# Refining a minibinder against a DUF4303 domain-containing protein

The target is a DUF4303 domain-containing protein.

Target sequence: MKLEELDEGVKDALNKVLGTALGVAREQLEEQGVFLPFAIALEPKEGEDEPELRLIAVPPTDDPEDPEADIDTEAMASDLMQVLNQQGTHFLAIAIASDVLLQENDQDAIHIVAEHRVGAALAIVQPYTMPAEPGGEWVFEDPAAESAEALWANAL

Starting binder sequence: LFRFPRGYESRGDRVKLTKKEALELLERMIERQIEKNGPDAVVELIYINKKGKVRLKRYFRRRR

Predicted starting complex, target first:
Amino acid sequence: MKLEELDEGVKDALNKVLGTALGVAREQLEEQGVFLPFAIALEPKEGEDEPELRLIAVPPTDDPEDPEADIDTEAMASDLMQVLNQQGTHFLAIAIASDVLLQENDQDAIHIVAEHRVGAALAIVQPYTMPAEPGGEWVFEDPAAESAEALWANAL
Amino acid sequence: LFRFPRGYESRGDRVKLTKKEALELLERMIERQIEKNGPDAVVELIYINKKGKVRLKRYFRRRR
């Protein structure tokens, strides 16, 4: 009984952070052509039935000697996880979205890892195709689920 | 430590964005979310210095 009830609440929280992360990622792709790592967090609010969604991003590490240096996006995603570990221990769930290339097929995709504080984690991958010309149609394929490690939840 | 699965590469790195361009891109994302979600938006841009200390800069439109 409680396991099935917990699974429903866990699934709902994961779907909220996943759905929000996908929506933001697609919007950024359509408007900017690329997006950088960001997180969606589900935060409980005292005295309220509905938890609050937050968007969190971490700029590239400050290097005043070389502002024209290329970014290290994996380092940015790692910094984002560090922020979540330091500042986000009260969240119910998180999702981290990244703009990736699947090297096997040279396929652009949205990659999202979502975690719930109880230790459940999954990833989704949504392949997409950028239009050939500005103002053309973006194509987002059906998302596929993948296993993921609970990096944030396991550190709580 | 967060890492991409094997066989995945960041498109941001492939595009060769500079640190300046990346910051501008993040700021546009945040402004867009504040515009879209209005007073209920909770959006944070969190800065980390070279020593890993968190600095907080956020745009919050919940209150009027």
């Amino acid at each position: 009984m409680k396991l099935e009830e917990l699974d429903e609440g866990v699934k709902d929280a994961l779907n909220k952070v996943l759905g929000t992360a996908l929506g933001v990622a697609r919007e950024q792709l359509e408007e900017q052509g690329v997006f950088l790592p960001f997180a969606i967090a589900l935060e409980p609010k005292e005295g309220e039935d509905e938890p609050e969604l937050r968007l969190i991003a971490v700029p590239p590490t400050d290097d005043p000697e070389d502002p024209e240096a290329d970014i290290d996006t994996e380092a940015m995603a790692s910094d984002l996880m560090q922020v979540l570990n330091q500042q986000g221990t009260h969240f119910l769930a998180i999702a981290i979205a990244s703009d990736v290339l699947l090297q096997e097929n040279d396929q652009d995709a949205i990659h999202i890892v979502a975690e719930h504080r109880v230790g459940a984690a999954l990833a989704i991958v949504q392949p997409y195709t950028m239009p050939a010309e500005p103002g053309g149609e973006w194509v987002f394929e059906d998302p596929a689920a993948e296993s993921a490690e609970a990096l944030w939840a396991n550190a709580l | 430590l967060f890492r991409f699965p094997r066989g995945y590469e960041s498109r941001g790195d492939r595009v060769k964005l500079t640190k300046k361009e990346a910051l501008e891109l993040l700021e546009r994302m945040i402004e867009r979310q504040i515009e879209k979600n209005g007073p209920d938006a909770v959006v944070e841009l969190i800065y980390i210095n070279k020593k890993g200390k968190v600095r907080l800069k956020r745009y919050f439109r919940r209150r009027r």

All structures and binding effects described here are computed predictions, not measurements.

## The binder's second strand and N-terminus

Trial 1. Binder Ile46 rests against target Ile56 and Val83, and its backbone pairs with Ala57. Does I46F affect binding?

Result: It seems to, as predicted binding improves. Phe46 keeps those contacts and also reaches target Gln87, probably covering this largely hydrophobic patch more fully. The variant becomes the parent sequence, on which further substitutions are made until a better one replaces it.

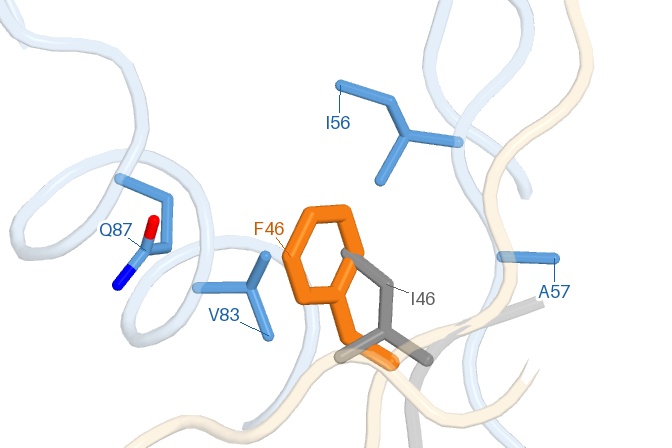
I46F beside target Ile56, Ala57, Val83 and Gln87, with the old side chain gray, the new one orange and target residues blue. Dashes in these pictures mark polar contacts in a single prediction; some don't hold up in repeat predictions, and the text doesn't count them.

Trial 2. Binder Leu1 grazes target Ser78 and Leu151, while Ile48 lies against target Asp79 and Gln82. Is the L1I, I48A variant a stronger or weaker binder than the parent sequence?

Result: Weaker, by prediction. Ile1 only brushes Leu151, and Ala48 makes no lasting contact. Lost packing at position 48 is a plausible cause, though neither substitution is tested alone.

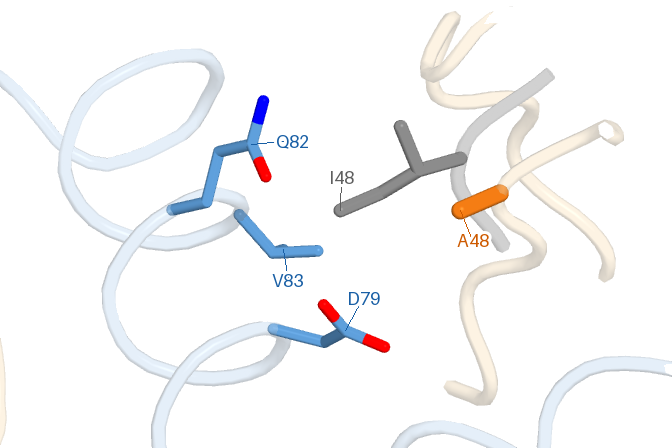
I48A with target Asp79, Gln82 and Val83.

## The binder's helix

Trial 3. Binder Arg28 contacts target Gln32 and forms a hydrogen bond with it. How would you characterise the outcome of R28F?

Result: Essentially unchanged predicted binding. Phe28 gives up the hydrogen bond but lies across target Gln28, Glu31 and Gln32, so broader packing may offset the loss. The parent sequence stays, as it does after any tie.

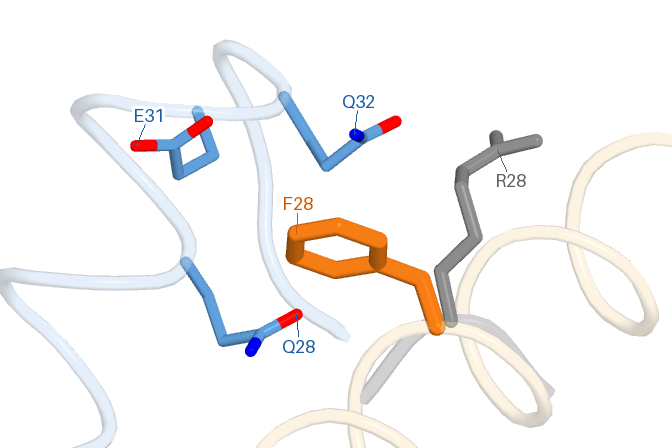
R28F with target Gln28, Glu31 and Gln32.

Trial 4. Binder Lys19 touches target Pro60 and Pro67 and forms a salt bridge with Asp62. Does K19Y affect binding?

Result: It doesn't appear to in the model. Tyr19 loses the salt bridge, keeps both prolines and adds target Pro64 and Ile71. This loop seems to accept ring packing in place of a charge pair.

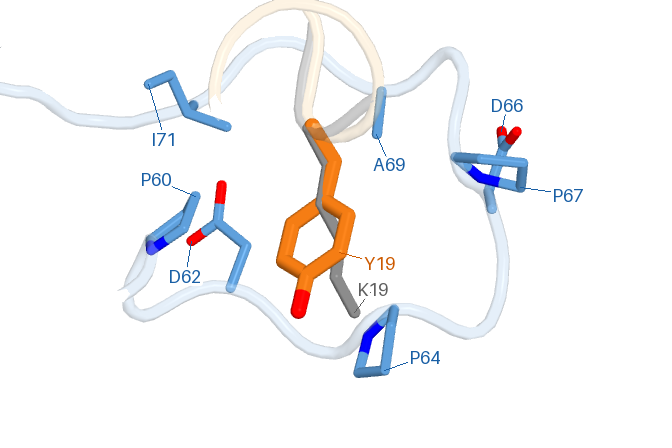
K19Y against the target loop carrying Pro60, Asp62, Pro64, Pro67 and Ile71.

## Nonpolar contacts across the interface

Trial 5. Binder Phe2 sits on target Ala77 and Met81, and Tyr47 on target Pro59. Does F2M with Y47W make a stronger or weaker binder?

Result: The prediction is weaker. Met2 keeps its partners and adds target Ile96, and Trp47 still meets Pro59. Elsewhere, binder Phe4 loses its backbone hydrogen bond to target Glu74. Flexible methionine may anchor the N-terminal loop less well than a ring, but the tryptophan could also be responsible.

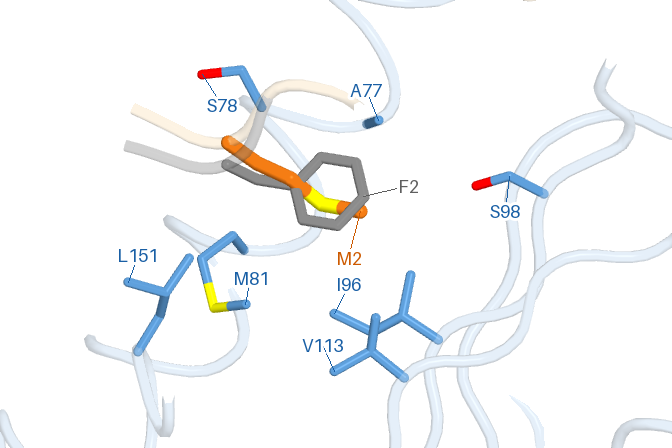
F2M with target Ala77, Met81, Ile96 and their neighbours.

Trial 6. Binder Leu26 touches target Pro59, and Leu45 covers target Ala57, Val58 and Pro59. What is the outcome of L26M with L45T?

Result: Little change in computed binding. Met26 extends to target Leu36, Ala57 and Val58, while the smaller Thr45 loses Val58. One side chain may be making up for the other on this shared surface.

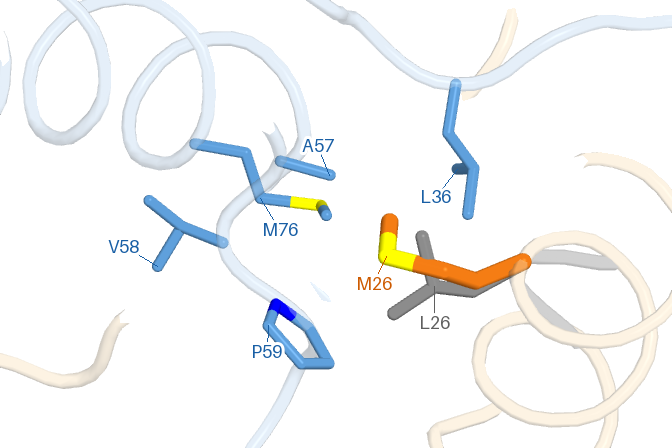
L26M with target Leu36, Ala57, Val58, Pro59 and Met76.

## The helix and the loop leading into it

Trial 7. Binder Thr18 leans on target Glu68. Binder Gln33 touches target Val24 and Leu55 and hydrogen-bonds to Glu27. Do T18N and Q33E affect binding?

Result: Apparently not, as predicted binding holds level. Asn18 only skims the target. Glu33 keeps Leu55 but loses Val24 and the hydrogen bond, placing a negative charge near Glu27. The contacts don't explain why this is tolerated.

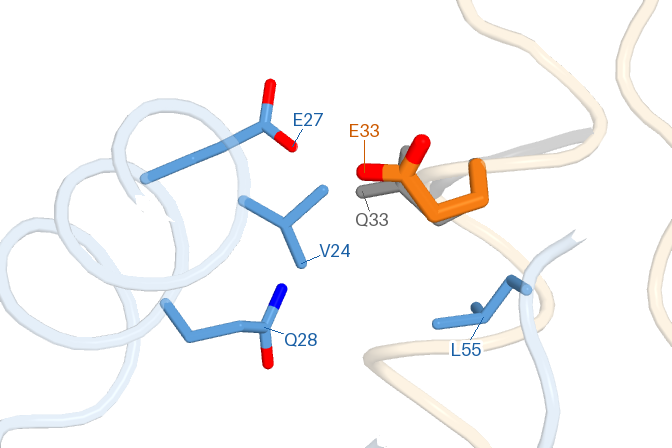
Q33E with target Val24, Glu27, Gln28 and Leu55.

Trial 8. Binder Gly12 makes only glancing contact with target Val34, Thr73 and Asp99, and Thr18 still meets target Glu68. Is the G12V, T18L variant stronger or weaker?

Result: Neither; it is modelled about on par with the parent sequence. Val12 settles against Val34 and Thr73, while Leu18 leaves Glu68 and just brushes target Ile71. The gain and loss may cancel, or both may be minor.

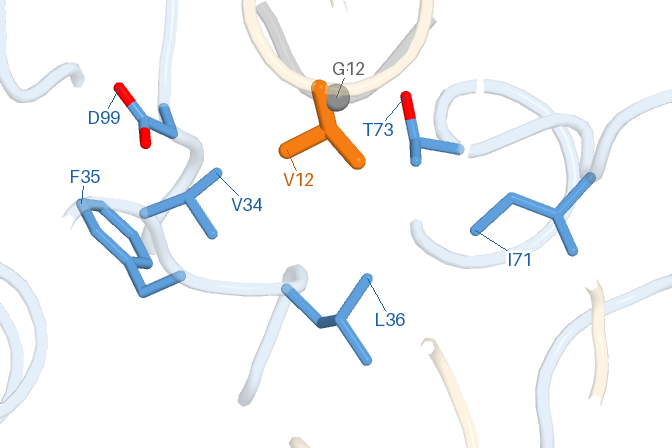
G12V with target Val34, Thr73, Asp99 and nearby residues.

Trial 9. Binder Arg3 lightly touches target Glu74, and Arg14 lightly touches target Leu101 and Asp106. How would you describe the outcome of R3H with R14D?

Result: Impaired binding is predicted. His3 has no stable contact, Asp14 only grazes Leu101, and binder Phe4 loses its hydrogen bond to Glu74. Removing positive charge and adding negative charge probably suits this acidic surface poorly, even where direct contact is sparse.

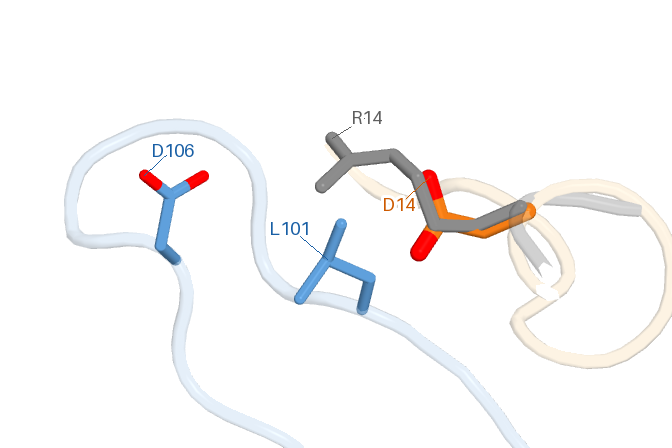
R14D with target Leu101 and Asp106.

## Where the binder pairs with target strands

Trial 10. Binder Val42 lies against target Glu52 and Arg54, and its backbone bonds to Leu55. Does V42A affect binding?

Result: Not appreciably, according to the prediction. Ala42 loses Glu52 but keeps Arg54 and the backbone bond, suggesting that strand pairing matters more here than side-chain size.

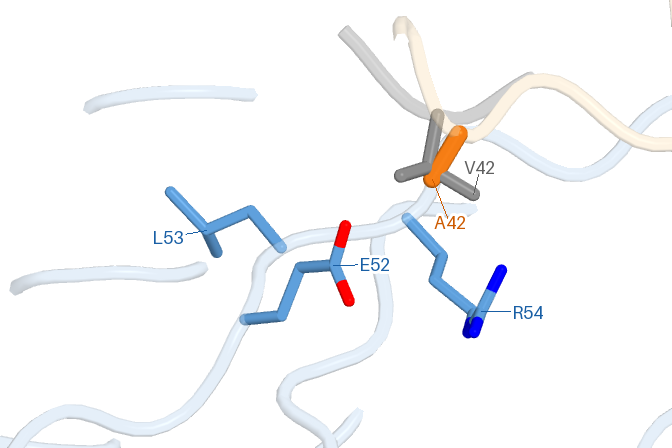
V42A with target Glu52, Leu53 and Arg54.

Trial 11. Binder Glu9 pairs through its backbone with target Leu101 and hydrogen-bonds to Gln103, while Thr18 touches target Glu68. Does E9R with T18S bind more strongly or more weakly?

Result: More strongly, in the model. Arg9 keeps the pairing, lies along Leu101 and Gln103, and forms a salt bridge with target Asp106. Ser18 makes little contact, and binder Asp13 no longer sits close to the like-charged target Asp72. Better charge matching may help, but the credit cannot be divided. Both substitutions enter the parent sequence.

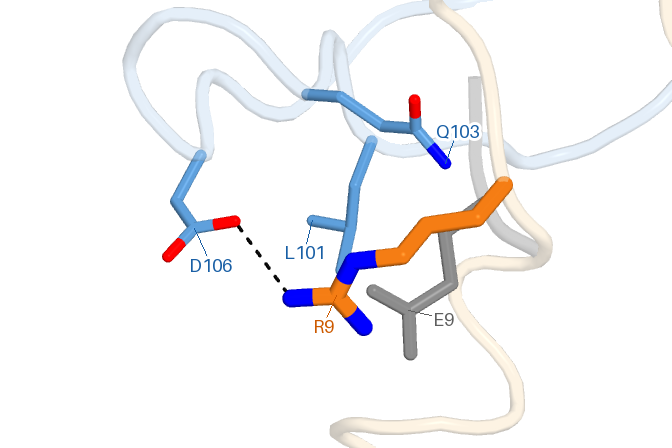
E9R with target Leu101, Gln103 and Asp106.

Trial 12. Binder Pro5 rests on target His111. Binder Arg11 forms salt bridges with target Asp99 and Asp108, hydrogen-bonds to Gly33 and Tyr128, and lies against Val100 and Leu101. What follows from P5A with R11H?

Result: Impaired predicted binding. Ala5 hardly reaches His111. His11 keeps backbone pairing with Asp99 and hydrogen-bonds to Asp108, but the salt bridges and the links to Gly33 and Tyr128 disappear. Histidine is probably too short and too weakly charged for this site, though losing the rigid proline may contribute.

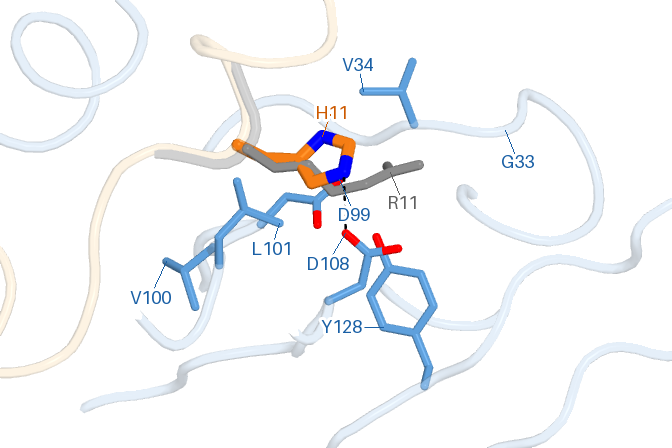
R11H with target Gly33, Asp99, Leu101, Asp108, Tyr128 and their neighbours.

## Around target Met81 and the paired strands

Trial 13. Binder Phe2 now contacts target Ala77, Ser78, Met81 and Leu151, while Ala41 has no consistent partner. Do F2Y and A41L affect binding?

Result: They seem to, as computed binding improves. Tyr2 adds target Val113 and a backbone hydrogen bond to Ser78. Leu41 reaches target Leu53, Arg54 and Leu55, covering surface that alanine could not. Either could account for the gain, and both join the parent sequence.

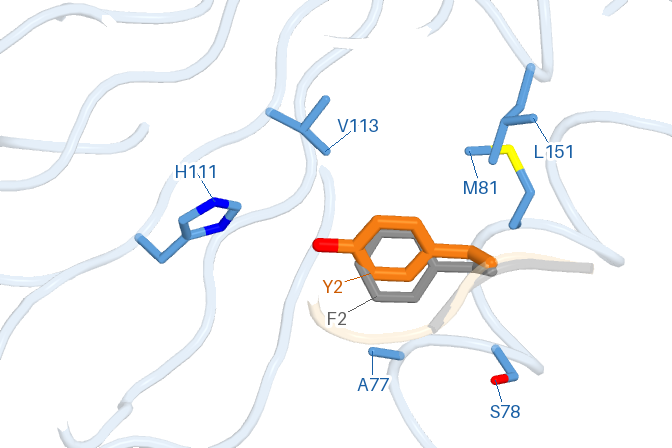
F2Y with target Ala77, Ser78, Met81, His111, Val113 and Leu151.

Trial 14. Binder Tyr2 sits among target Ala77, Met81, Val113 and Leu151, and the backbone of binder Gly52 hydrogen-bonds to target Gln86. Is the Y2V, G52Y variant stronger or weaker than the parent sequence?

Result: It is expected to be weaker. Val2 touches only target Ser78, and Tyr52 loses the Gln86 bond and merely skims Gln82. Valine likely leaves the hydrophobic pocket unfilled, and replacing glycine may also disturb the local backbone.

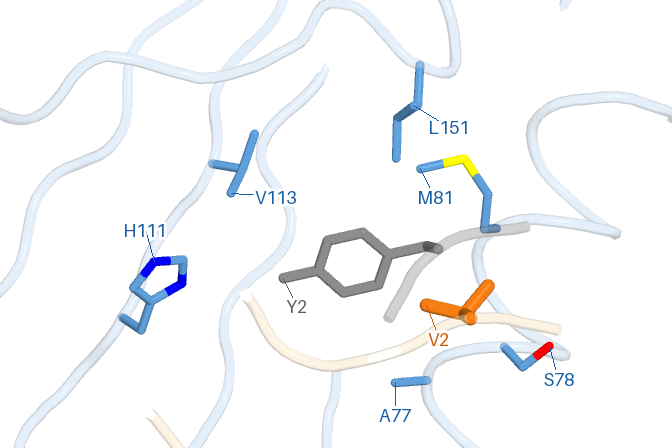
Y2V with target Ala77, Ser78, Met81, His111, Val113 and Leu151.

Trial 15. Binder Arg9 forms a salt bridge with target Asp106, and Val43 touches target Leu55. How would you characterise R9E with V43A?

Result: Predicted binding is about unchanged. Glu9 trades the salt bridge for a hydrogen bond to target Gln103 and keeps its backbone pairing, while Ala43 still meets Leu55. Unless the alanine compensates, the salt bridge alone is unlikely to explain the gain in trial 11.

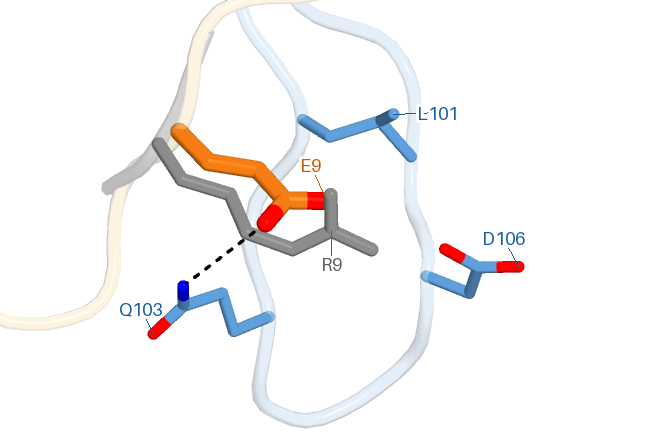
R9E with target Leu101, Gln103 and Asp106.

## The helix beside target Pro59 and Pro60

Trial 16. Binder Leu23 rests on target Pro60, and Leu26 now only brushes target Leu36 and the stretch from Ala57 to Pro60. Do L23I and L26F affect binding?

Result: They seem to, as modelled binding weakens. Ile23 adds target Asp62, and Phe26 presses against Leu36, Ala57, Pro59, Pro60 and Met76. Elsewhere, binder Tyr2 and Arg14 lose hydrogen bonds to target Ser78 and Asp106. Methionine was tolerated at position 26 in trial 6, so the rigid ring may shift the binder, or isoleucine may suit the helix less well.

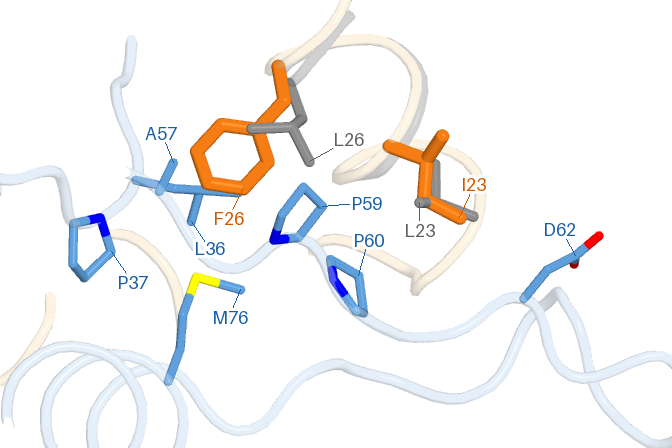
L26F and L23I with target Leu36, Ala57, Pro59, Pro60, Asp62 and Met76.

## What this target wants from a binder

The best design comes from trial 13 and carries F2Y, E9R, T18S, A41L and I46F. It is predicted to bind far better than the starting design, with a confidently modelled interface.

Best binder sequence: LYRFPRGYRSRGDRVKLSKKEALELLERMIERQIEKNGPDLVVELFYINKKGKVRLKRYFRRRR

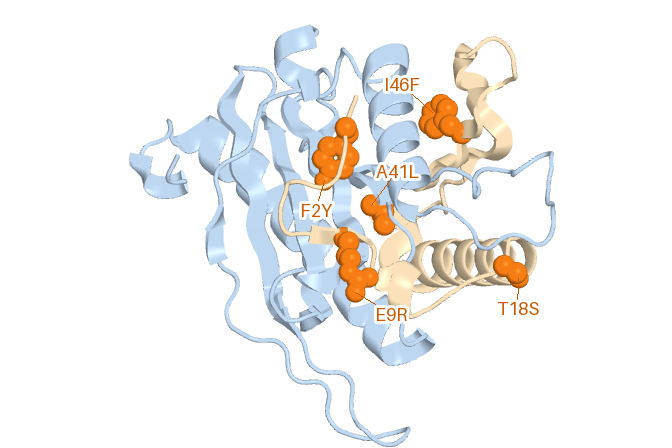
The whole complex, with the target pale blue, the binder pale orange and side chains that differ from the start as orange spheres.

The predictions favor keeping the backbone pairing of binder positions 7 to 11 with target Asp99 to Gln103, and of positions 42 to 46 with target Leu53 to Ala57. On that framework, the clearest preference is for phenylalanine over isoleucine at binder position 46, against target Ile56, Val83 and Gln87.

The other preferences come from paired substitutions and are less certain. They point to an aromatic ring at binder position 2 by target Met81, leucine at 41 by target Leu55, and isoleucine at 48 by target Asp79 and Gln82. They also favor arginine at 11, between target Asp99 and Asp108, along with Pro5 and Gly52. Binder positions 9, 18, 19, 28 and 42 appear more permissive.

The modelled outcomes argue against shrinking well-packed anchors such as binder positions 2, 11 and 48, stripping positive charge from 3 and 14, or combining Phe26 with Ile23. Added contact is not enough by itself, and seems most useful when the rest of the interface stays in place.